# Mutations in an antibody Fv directed at a sigma factor-like protein

The target was the sigma factor-like helix-turn-helix DNA-binding protein from Enterobacterales.

Target sequence (residues cited without a prefix): MFDPSITERLEGAFPELSKKQLEVSTLYALGASYDVIAESCHLSPSTVKTYLKRSTKSLNLESNDALRTAILLRSFLLVINK

Starting Fv (heavy chain H: and light chain L:, each numbered sequentially): VH: QVQLQESGPGLVKPSETLSLTCTVSGFDLTIYQLHWVRQAPGKGLEWLGVIALMGMTHYNTPFTSRLTISVDTSKNQFSLKLSSVTAADTAVYYCARDSDFALQHWGQGTLVTVSS VL: EIVLTQSPDFQSVTPKEKVTITCRASQSIDENLHWYQQKPDQSPKLLIKHASTLVSGIPSRFSGSGSGTDFTLTINSLEAEDAATYYCQQSNQLPWTFGQGTKLEIK

In silico complex, binder last:
């Protein structure tokens, strides 16, 4: 179960992303399937793909693998700056 | 409770640098996006830029060469510097903190007049 | 850059009437649209976030609707204290942008 409040904590690391883009991308980076993301975020699987593509573009990245890496890296930096 | 307060000079001469401080309290500085917004007299709101985690900044396109936003976490202060000002930069300047991706908390605003 | 166009620019309104203000985006912004109220000499005040979510402490006469490109702020029964300028703002992408504002006055 992904707690929606995690997005609030990550908000400061991702000014480039909209709320839904961050929610979708975070679940993706944690390894959730498109169907799990779709259910958790109340979206269709095709809409999940669209949010991931927009997130990648907003972060000026080339792939979903790069998106996963960027999400994980900035999230880690947030933790160690505590 | 979240509080933001802008401070700085009320008058700046043309071609000089406008320098403002936003002093903040009541929120965790490790989870912030701090925005600057201005409003020329009788005009609408104009987003200037944001500072976020690790001092990452994004500026509105017209200001990329003149605007610097920074943070001093030891003083709970965010700063705005706008260089080479003209009369067009006369405005009320606000700092604002987003919550849930919307600008929930605003300072009271400080008027800066650019005049000879 | 996403342009937000509000309509009308100005409206003079009788108390207790229903008021509708629109905001149109130059491209889809999904539900990433927020509404602010600003009274003279005051800071903007967030009313509605994410198109339709009423902010805690805001009177229930305010409501928002829309998604994509067309958004509406509604005041169901206008009160005198609602005389203000209203702005829409998008958070879909940087740079964040505001509409030009809609000024409401009481007749």

All structures and outcomes below were computed rather than measured, and real binding may differ.

1. The first mutant was H:M56→V + H:D98→Q + H:F101→L. In the starting template, H:M56 lay against R74, H:D98 had no consistent partner, and H:F101 rested on E11, S18 and K19. The predicted consequence was greatly weakened binding. The mutant could not be placed reliably on the target. Smaller side chains at H:56 and H:101 may have left gaps, but no mutation was tested alone.

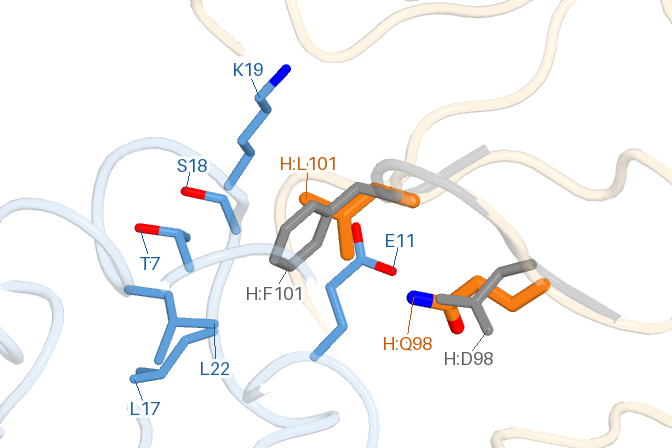
H:F101→L and H:D98→Q near E11, S18 and K19, with old side chains gray, new ones orange and target residues blue. Only one of the repeated predictions is pictured each time, with dashes for its possible hydrogen bonds; the description keeps to bonds found in a majority of the models.

2. In H:S99→R + L:N32→V + L:S91→H, the original residues were peripheral: H:S99 lacked a lasting contact, L:N32 grazed S18 and K19, and L:S91 grazed S18. Following these mutations, the modelled complex was about equally stable, and the template was kept. L:V32 settled against S18, H:R99 brushed E8 and E11, and L:H91 brushed P15 and S18. A new hydrogen bond from the H:F101 backbone to E11 may have been offset by lost packing of H:D100 against K19 and L:L94 against P15.

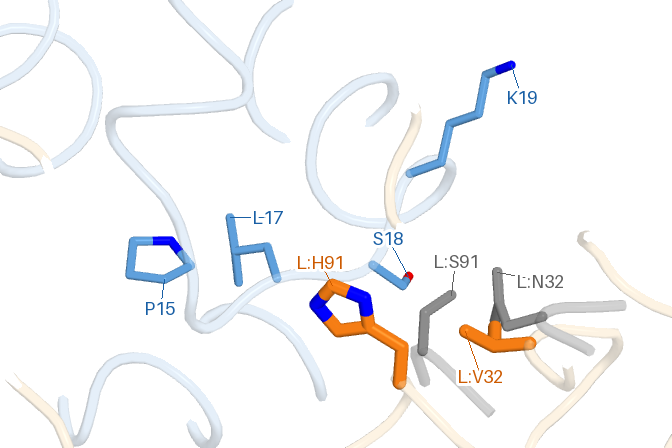
L:N32→V and L:S91→H beside P15, S18 and K19.

3. H:V50→I + H:D100→Y + L:D30→M altered a valine that skimmed P15, along with two aspartates. H:D100 formed a salt bridge with K19, while L:D30 paired with R54 and hydrogen-bonded to Y51. Where these mutations were made, predicted affinity fell steeply. No dependable binding geometry emerged, plausibly because neutral side chains could not replace the charge pairing with this basic surface.

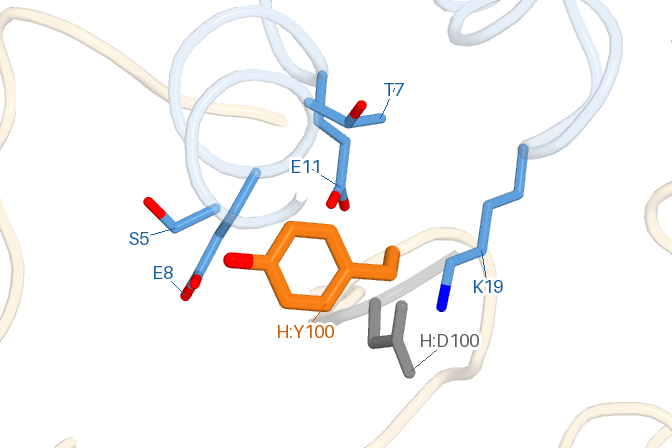
H:D100→Y overlaid on the template's pose, near E8, E11 and K19.

4. H:L53→Q + H:M56→D + H:H58→M changed CDR-H2, where H:L53 contacted A13 and L78, H:M56 contacted R74, and H:H58 lay across P15 and E16, hydrogen-bonding to the latter. The computed consequence was much weaker binding. The mutant's position was uncertain. A polar glutamine facing nonpolar A13 and L78, and a methionine unsuited to bonding with E16, were both possible causes.

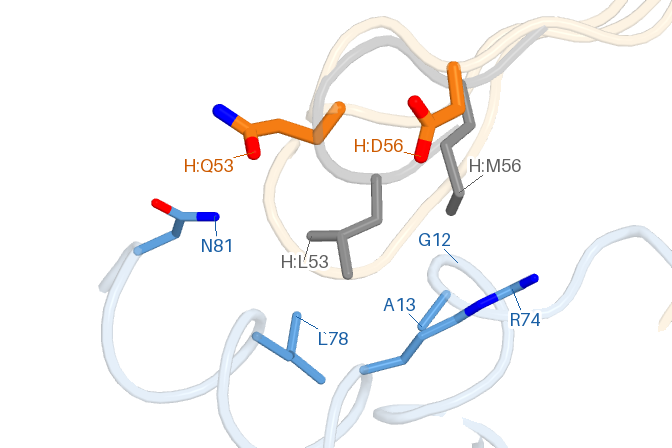
H:M56→D and H:L53→Q overlaid on the template's pose, near A13, R74 and L78.

5. H:L53→I + L:N32→Y + L:S91→N replaced the leucine against A13 and L78 and two light-chain residues at the edge of S18. Following the change, the predicted complex was less stable. H:I53 kept the leucine's partners, L:N91 stayed marginal, and L:Y32 covered S18 and K19 while hydrogen-bonding to the K20 backbone. However, H:D100 and L:H50 lost their packing with K19, as did H:H58 with P15, suggesting that new contacts displaced existing ones.

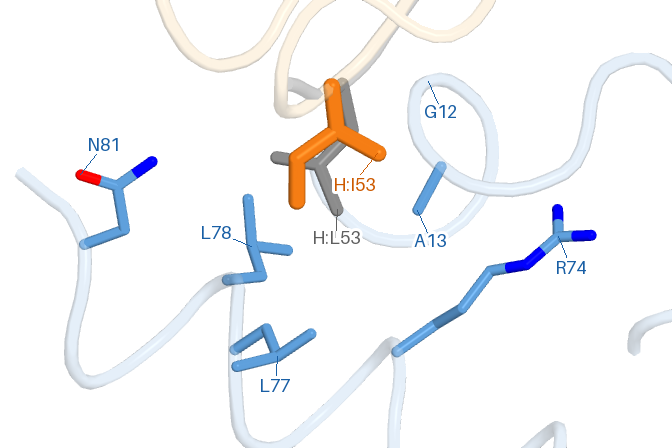
H:L53→I beside A13, L77 and L78.

6. Before H:D28→E + H:I31→L + L:D30→S, H:D28 had no regular partner, H:I31 leaned on R9, and L:D30 engaged Y51 and R54. With these mutations in place, expected affinity dropped sharply. The new contacts could not be assigned with confidence. As in mutant 3, the acid facing R54 had been removed, which suggested a role for that salt bridge without isolating it.

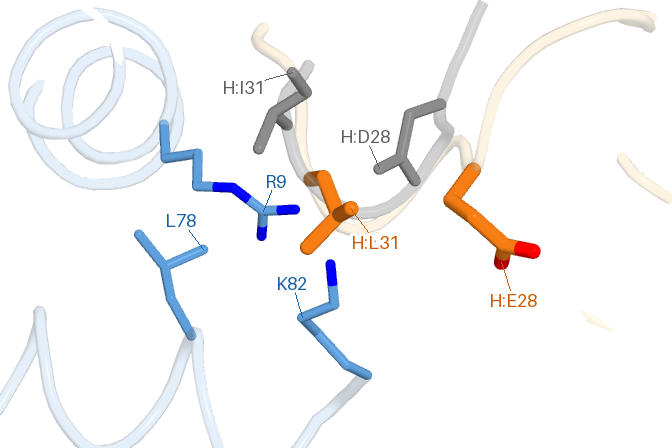
H:I31→L and H:D28→E with R9, L78 and K82.

7. H:H58→I + H:D98→K + H:F101→N replaced the histidine bonded to E16, an aspartate without a persistent contact, and the ring lying on E11, S18 and K19. The modelled consequence was severely weakened binding. No trustworthy arrangement of the complex was obtained. Loss of both rings was a likely contributor, although a cost from the charge reversal could not be excluded.

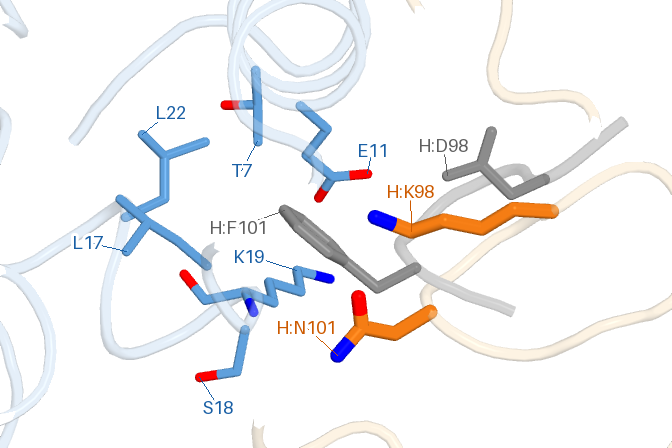
H:F101→N and H:D98→K near E11, S18 and K19.

8. In H:L53→F + H:M54→L + L:N92→D, the old H:L53 touched A13 and L78, H:M54 just reached N81, and L:N92 skimmed S18 and Q21. Following these mutations, the computed complex was more stable, and this mutant became the template. H:F53 spread over A13, R74, L77 and L78, and its backbone hydrogen-bonded to that of G12. H:L54 rested on L77 and N81, L:D92 formed a salt bridge with R54, and H:I31 gained contact with G12 and L78. Fuller coverage of the nonpolar patch and the added charge pair could each have helped.

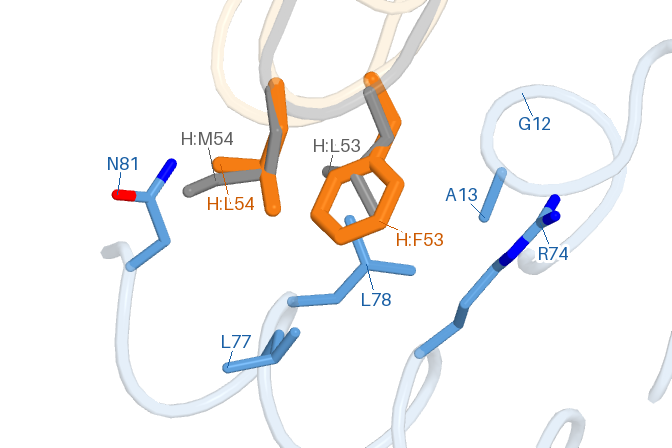
H:L53→F and H:M54→L with A13, L77, L78 and N81.

9. H:Y32→E + L:E31→S + L:L94→Y affected light contacts of H:Y32 with G12 and L:E31 with K20, and firmer packing of L:L94 against P15 and E16. Where they were made, the mutations lowered predicted affinity greatly. The binding mode was unresolved, so contacts offered no explanation, though the larger tyrosine might have crowded the P15–E16 loop.

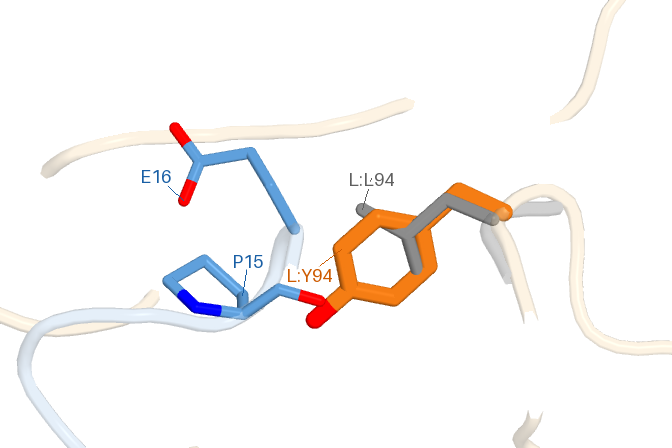
L:L94→Y overlaid on the template's pose, beside P15 and E16.

10. H:F53→L + H:L54→E + L:N32→D exchanged the ring spanning A13, R74, L77 and L78, the leucine on L77 and N81, and the asparagine bordering S18 and K19. The expected consequence was far weaker binding. The Fv had no well-defined placement. Returning to leucine at H:53 may have uncovered part of the nonpolar patch, but that effect could not be separated from those of the added acids.

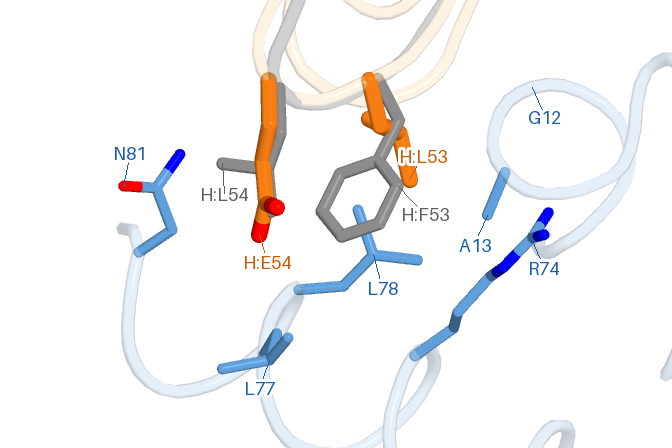
H:F53→L and H:L54→E overlaid on the template's pose, near L77, L78 and N81.

11. H:L54→T alone replaced the leucine resting on L77 and N81. Following this mutation, the modelled complex was much less stable. Its geometry was too uncertain to yield contacts, but the loss belonged to this position. Threonine, which is shorter and branches next to the backbone, may have failed to reach the target helix or disturbed CDR-H2.

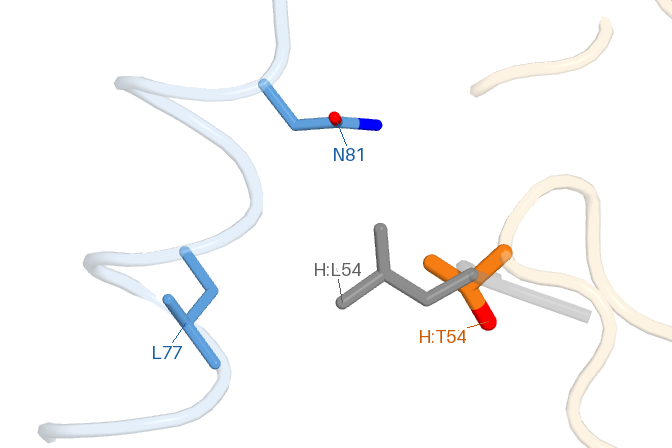
H:L54→T overlaid on the template's pose, beside L77 and N81.

12. H:D98→L replaced an aspartate that, in the current template, sat close to the similarly charged E11. Where this mutation was made, predicted affinity climbed, and the mutant became the template. H:L98 lay against E11, while H:Q33 regained packing with G12 and H:I31 lost it. The gain was attributable to this one mutation, probably because it exchanged charge repulsion for an uncharged contact.

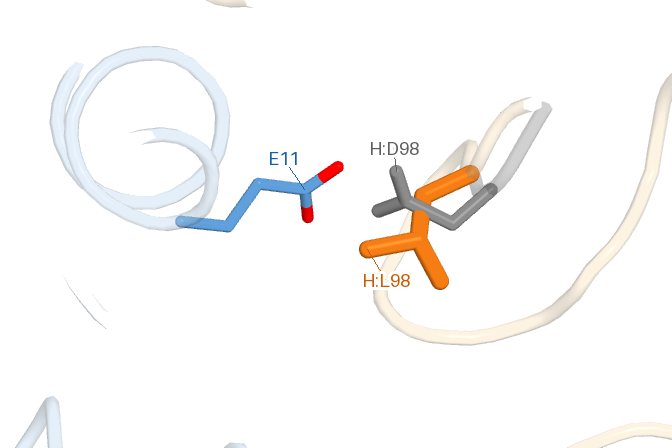
H:D98→L beside E11.

13. H:L54→E + H:F101→H + H:Q104→E came next. H:L54 now only grazed L77 and N81, and H:Q104 had no stable contact. H:F101 touched E11, S18, K19 and L22, with its backbone hydrogen-bonded to E11. The predicted consequence was roughly preserved binding, and the template stood. H:E54 hydrogen-bonded to N81, H:H101 added a side-chain hydrogen bond to E11 but gave up L22, and H:E104 remained unengaged. Polar gains may have balanced the nonpolar loss.

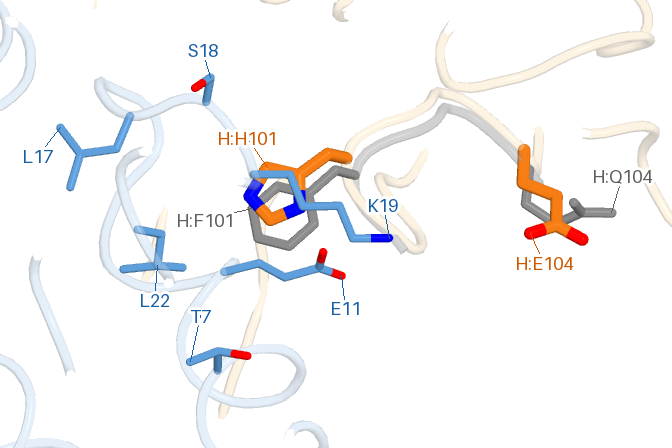
H:F101→H and H:Q104→E, shown with E11, S18, K19 and L22.

14. H:T30→G + H:L54→D + H:F101→R changed a threonine at the fringe of N81, the leucine near L77 and N81, and the ring on E11, S18, K19 and L22. Following these mutations, the computed complex was far less stable. H:G30 brushed L78 and H:D54 found no lasting partner. H:R101 hydrogen-bonded to the backbones of E11, F14 and L17 but no longer covered S18 or L22. The H:F53 bond to G12 and the L:D92 salt bridge with R54 also disappeared, suggesting a wider shift that outweighed the new bonds.

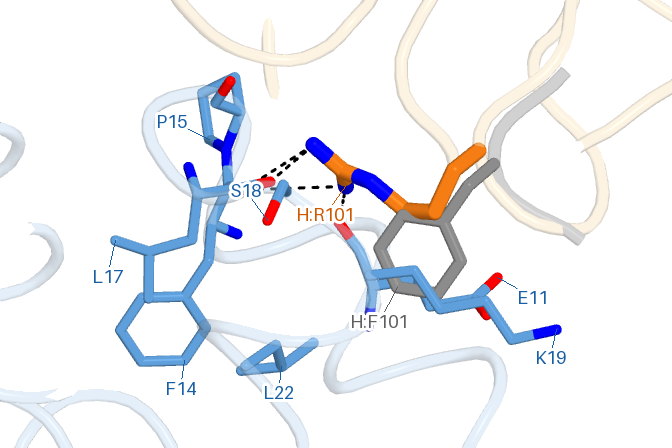
H:F101→R among E11, F14, L17 and K19.

15. H:L54→E + H:F101→H + L:W96→Y again replaced the leucine near N81 and the ring between E11 and K19, this time with a tryptophan that had no regular target contact. With these mutations made, modelled affinity rose, giving a new template. H:E54 bonded to N81 and H:H101 to E11, as in mutant 13, while H:I31 gained P4 and H:M56 gained P15. That earlier mutant differed only in carrying H:Q104→E instead of L:W96→Y. Neither site engaged the target, so direct contacts did not explain the difference; an indirect effect on loop support was possible.

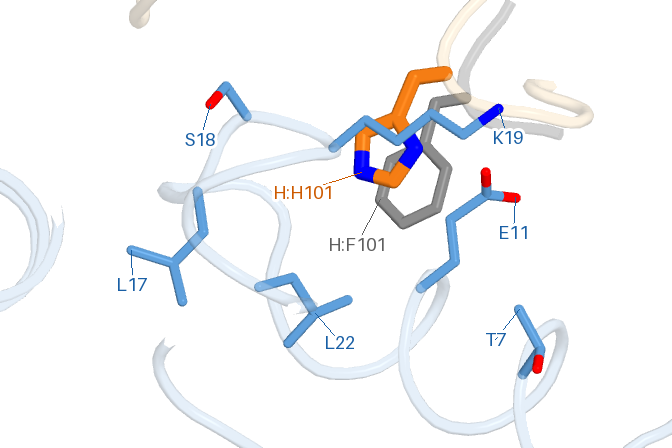
H:F101→H with E11, S18 and K19.

16. In H:I31→S + H:Y32→K + H:H101→E, the old H:I31 touched P4 and R9, H:Y32 touched P4 and hydrogen-bonded to E8, and H:H101 bonded to E11 while covering S18 and K19. The computed consequence was greatly weakened binding. H:S31 kept only R9, H:K32 formed a salt bridge with E8, and H:E101 engaged K19 but left E11. Hydrogen bonds from H:Q33 to the E11 backbone and H:F53 to G12 were lost, as was H:L98 packing. Repulsion between H:E101 and E11 may have loosened this region.

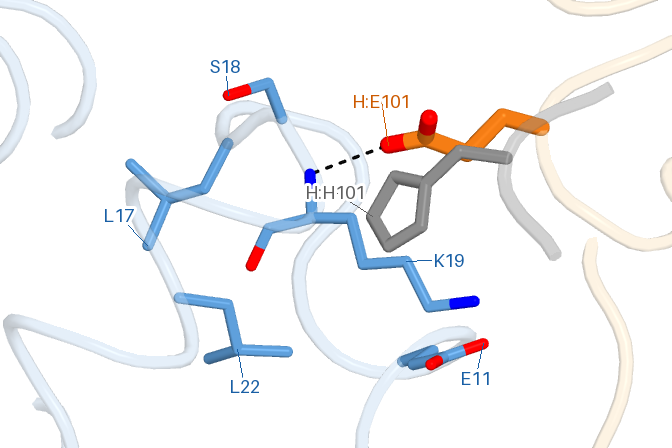
H:H101→E near E11, S18 and K19.

17. H:Q33→W + H:L98→Y + H:S99→N changed residues around E11. H:Q33 bonded to its backbone and lay on G12 and P15, H:L98 pressed against E11, and H:S99 grazed it. Following these mutations, the predicted complex was much less stable. H:W33 retained only G12, H:Y98 and H:N99 made only glancing contacts, and the H:H101 backbone lost its bond to E11. The larger rings probably fitted this space poorly.

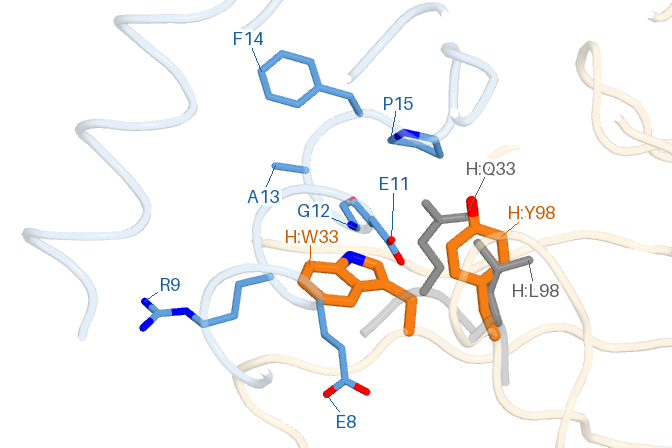
H:Q33→W and H:L98→Y near E11, G12 and P15.

18. H:F53→H + H:L98→I + L:D30→R replaced the ring on A13, L77 and L78, the leucine on E11, and the aspartate bonded to Y51 and R54. Where these mutations were made, expected affinity fell sharply. H:H53 kept L78 and the G12 backbone bond but lost A13 and L77, while H:I98 still met E11. L:R30 merely lay against Y51, and H:Y32 parted from E8. A more polar ring on the nonpolar patch and a positive charge near R54 were both plausible causes.

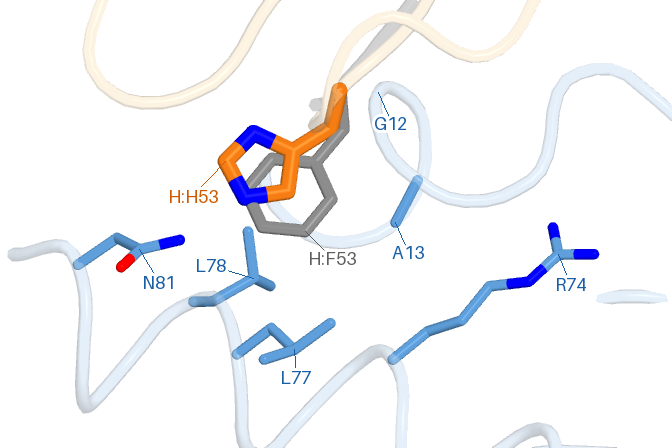
H:F53→H beside G12, A13, L77 and L78.

The best design was mutant 15, which was predicted to bind far better than the starting Fv and had a confidently modelled interface. It carried H:L53→F + H:M54→E + H:D98→L + H:F101→H + L:N92→D + L:W96→Y.

Final Fv: VH: QVQLQESGPGLVKPSETLSLTCTVSGFDLTIYQLHWVRQAPGKGLEWLGVIAFEGMTHYNTPFTSRLTISVDTSKNQFSLKLSSVTAADTAVYYCARLSDHALQHWGQGTLVTVSS VL: EIVLTQSPDFQSVTPKEKVTITCRASQSIDENLHWYQQKPDQSPKLLIKHASTLVSGIPSRFSGSGSGTDFTLTINSLEAEDAATYYCQQSDQLPYTFGQGTKLEIK

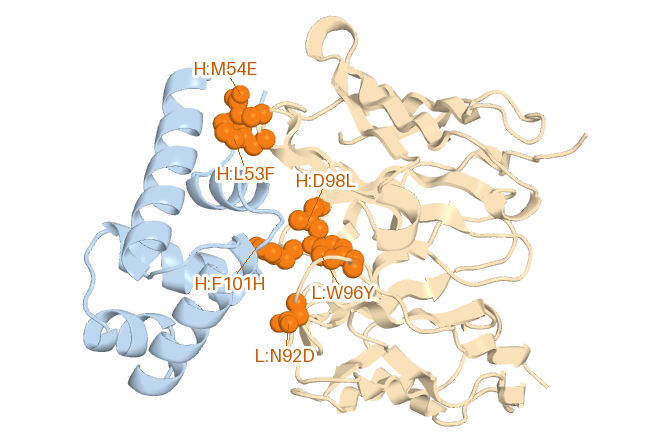
The final complex, with the target pale blue, the Fv pale orange and side chains that differ from the start as orange spheres.

The predictions favored an interface built around the target's E11–E16 segment. At E11 they preferred leucine to aspartate at H:98, the only gain traced to a single mutation, and accepted phenylalanine or histidine at H:101. The best design also kept H:Q33 bonded to the E11 backbone, H:H58 and L:L94 on P15 and E16, and H:I31 and H:Y32 over P4, E8 and R9.

On the patch formed by A13, L77 and L78, the models favored phenylalanine at H:53. Leucine or glutamate at H:54 could reach N81, whereas threonine alone caused a large predicted loss. The basic surface appeared to suit acids, with H:D100 facing K19 and L:D30 facing R54.

The predictions argued against removing those acids, placing an acid at H:98 or H:101, crowding H:33 and H:98 with large rings, making H:53 polar, or giving up the ring at H:101. Most of these cautions came from combined mutations and remained inferences. New hydrogen bonds or salt bridges were generally not enough to improve predicted binding when established ones were lost.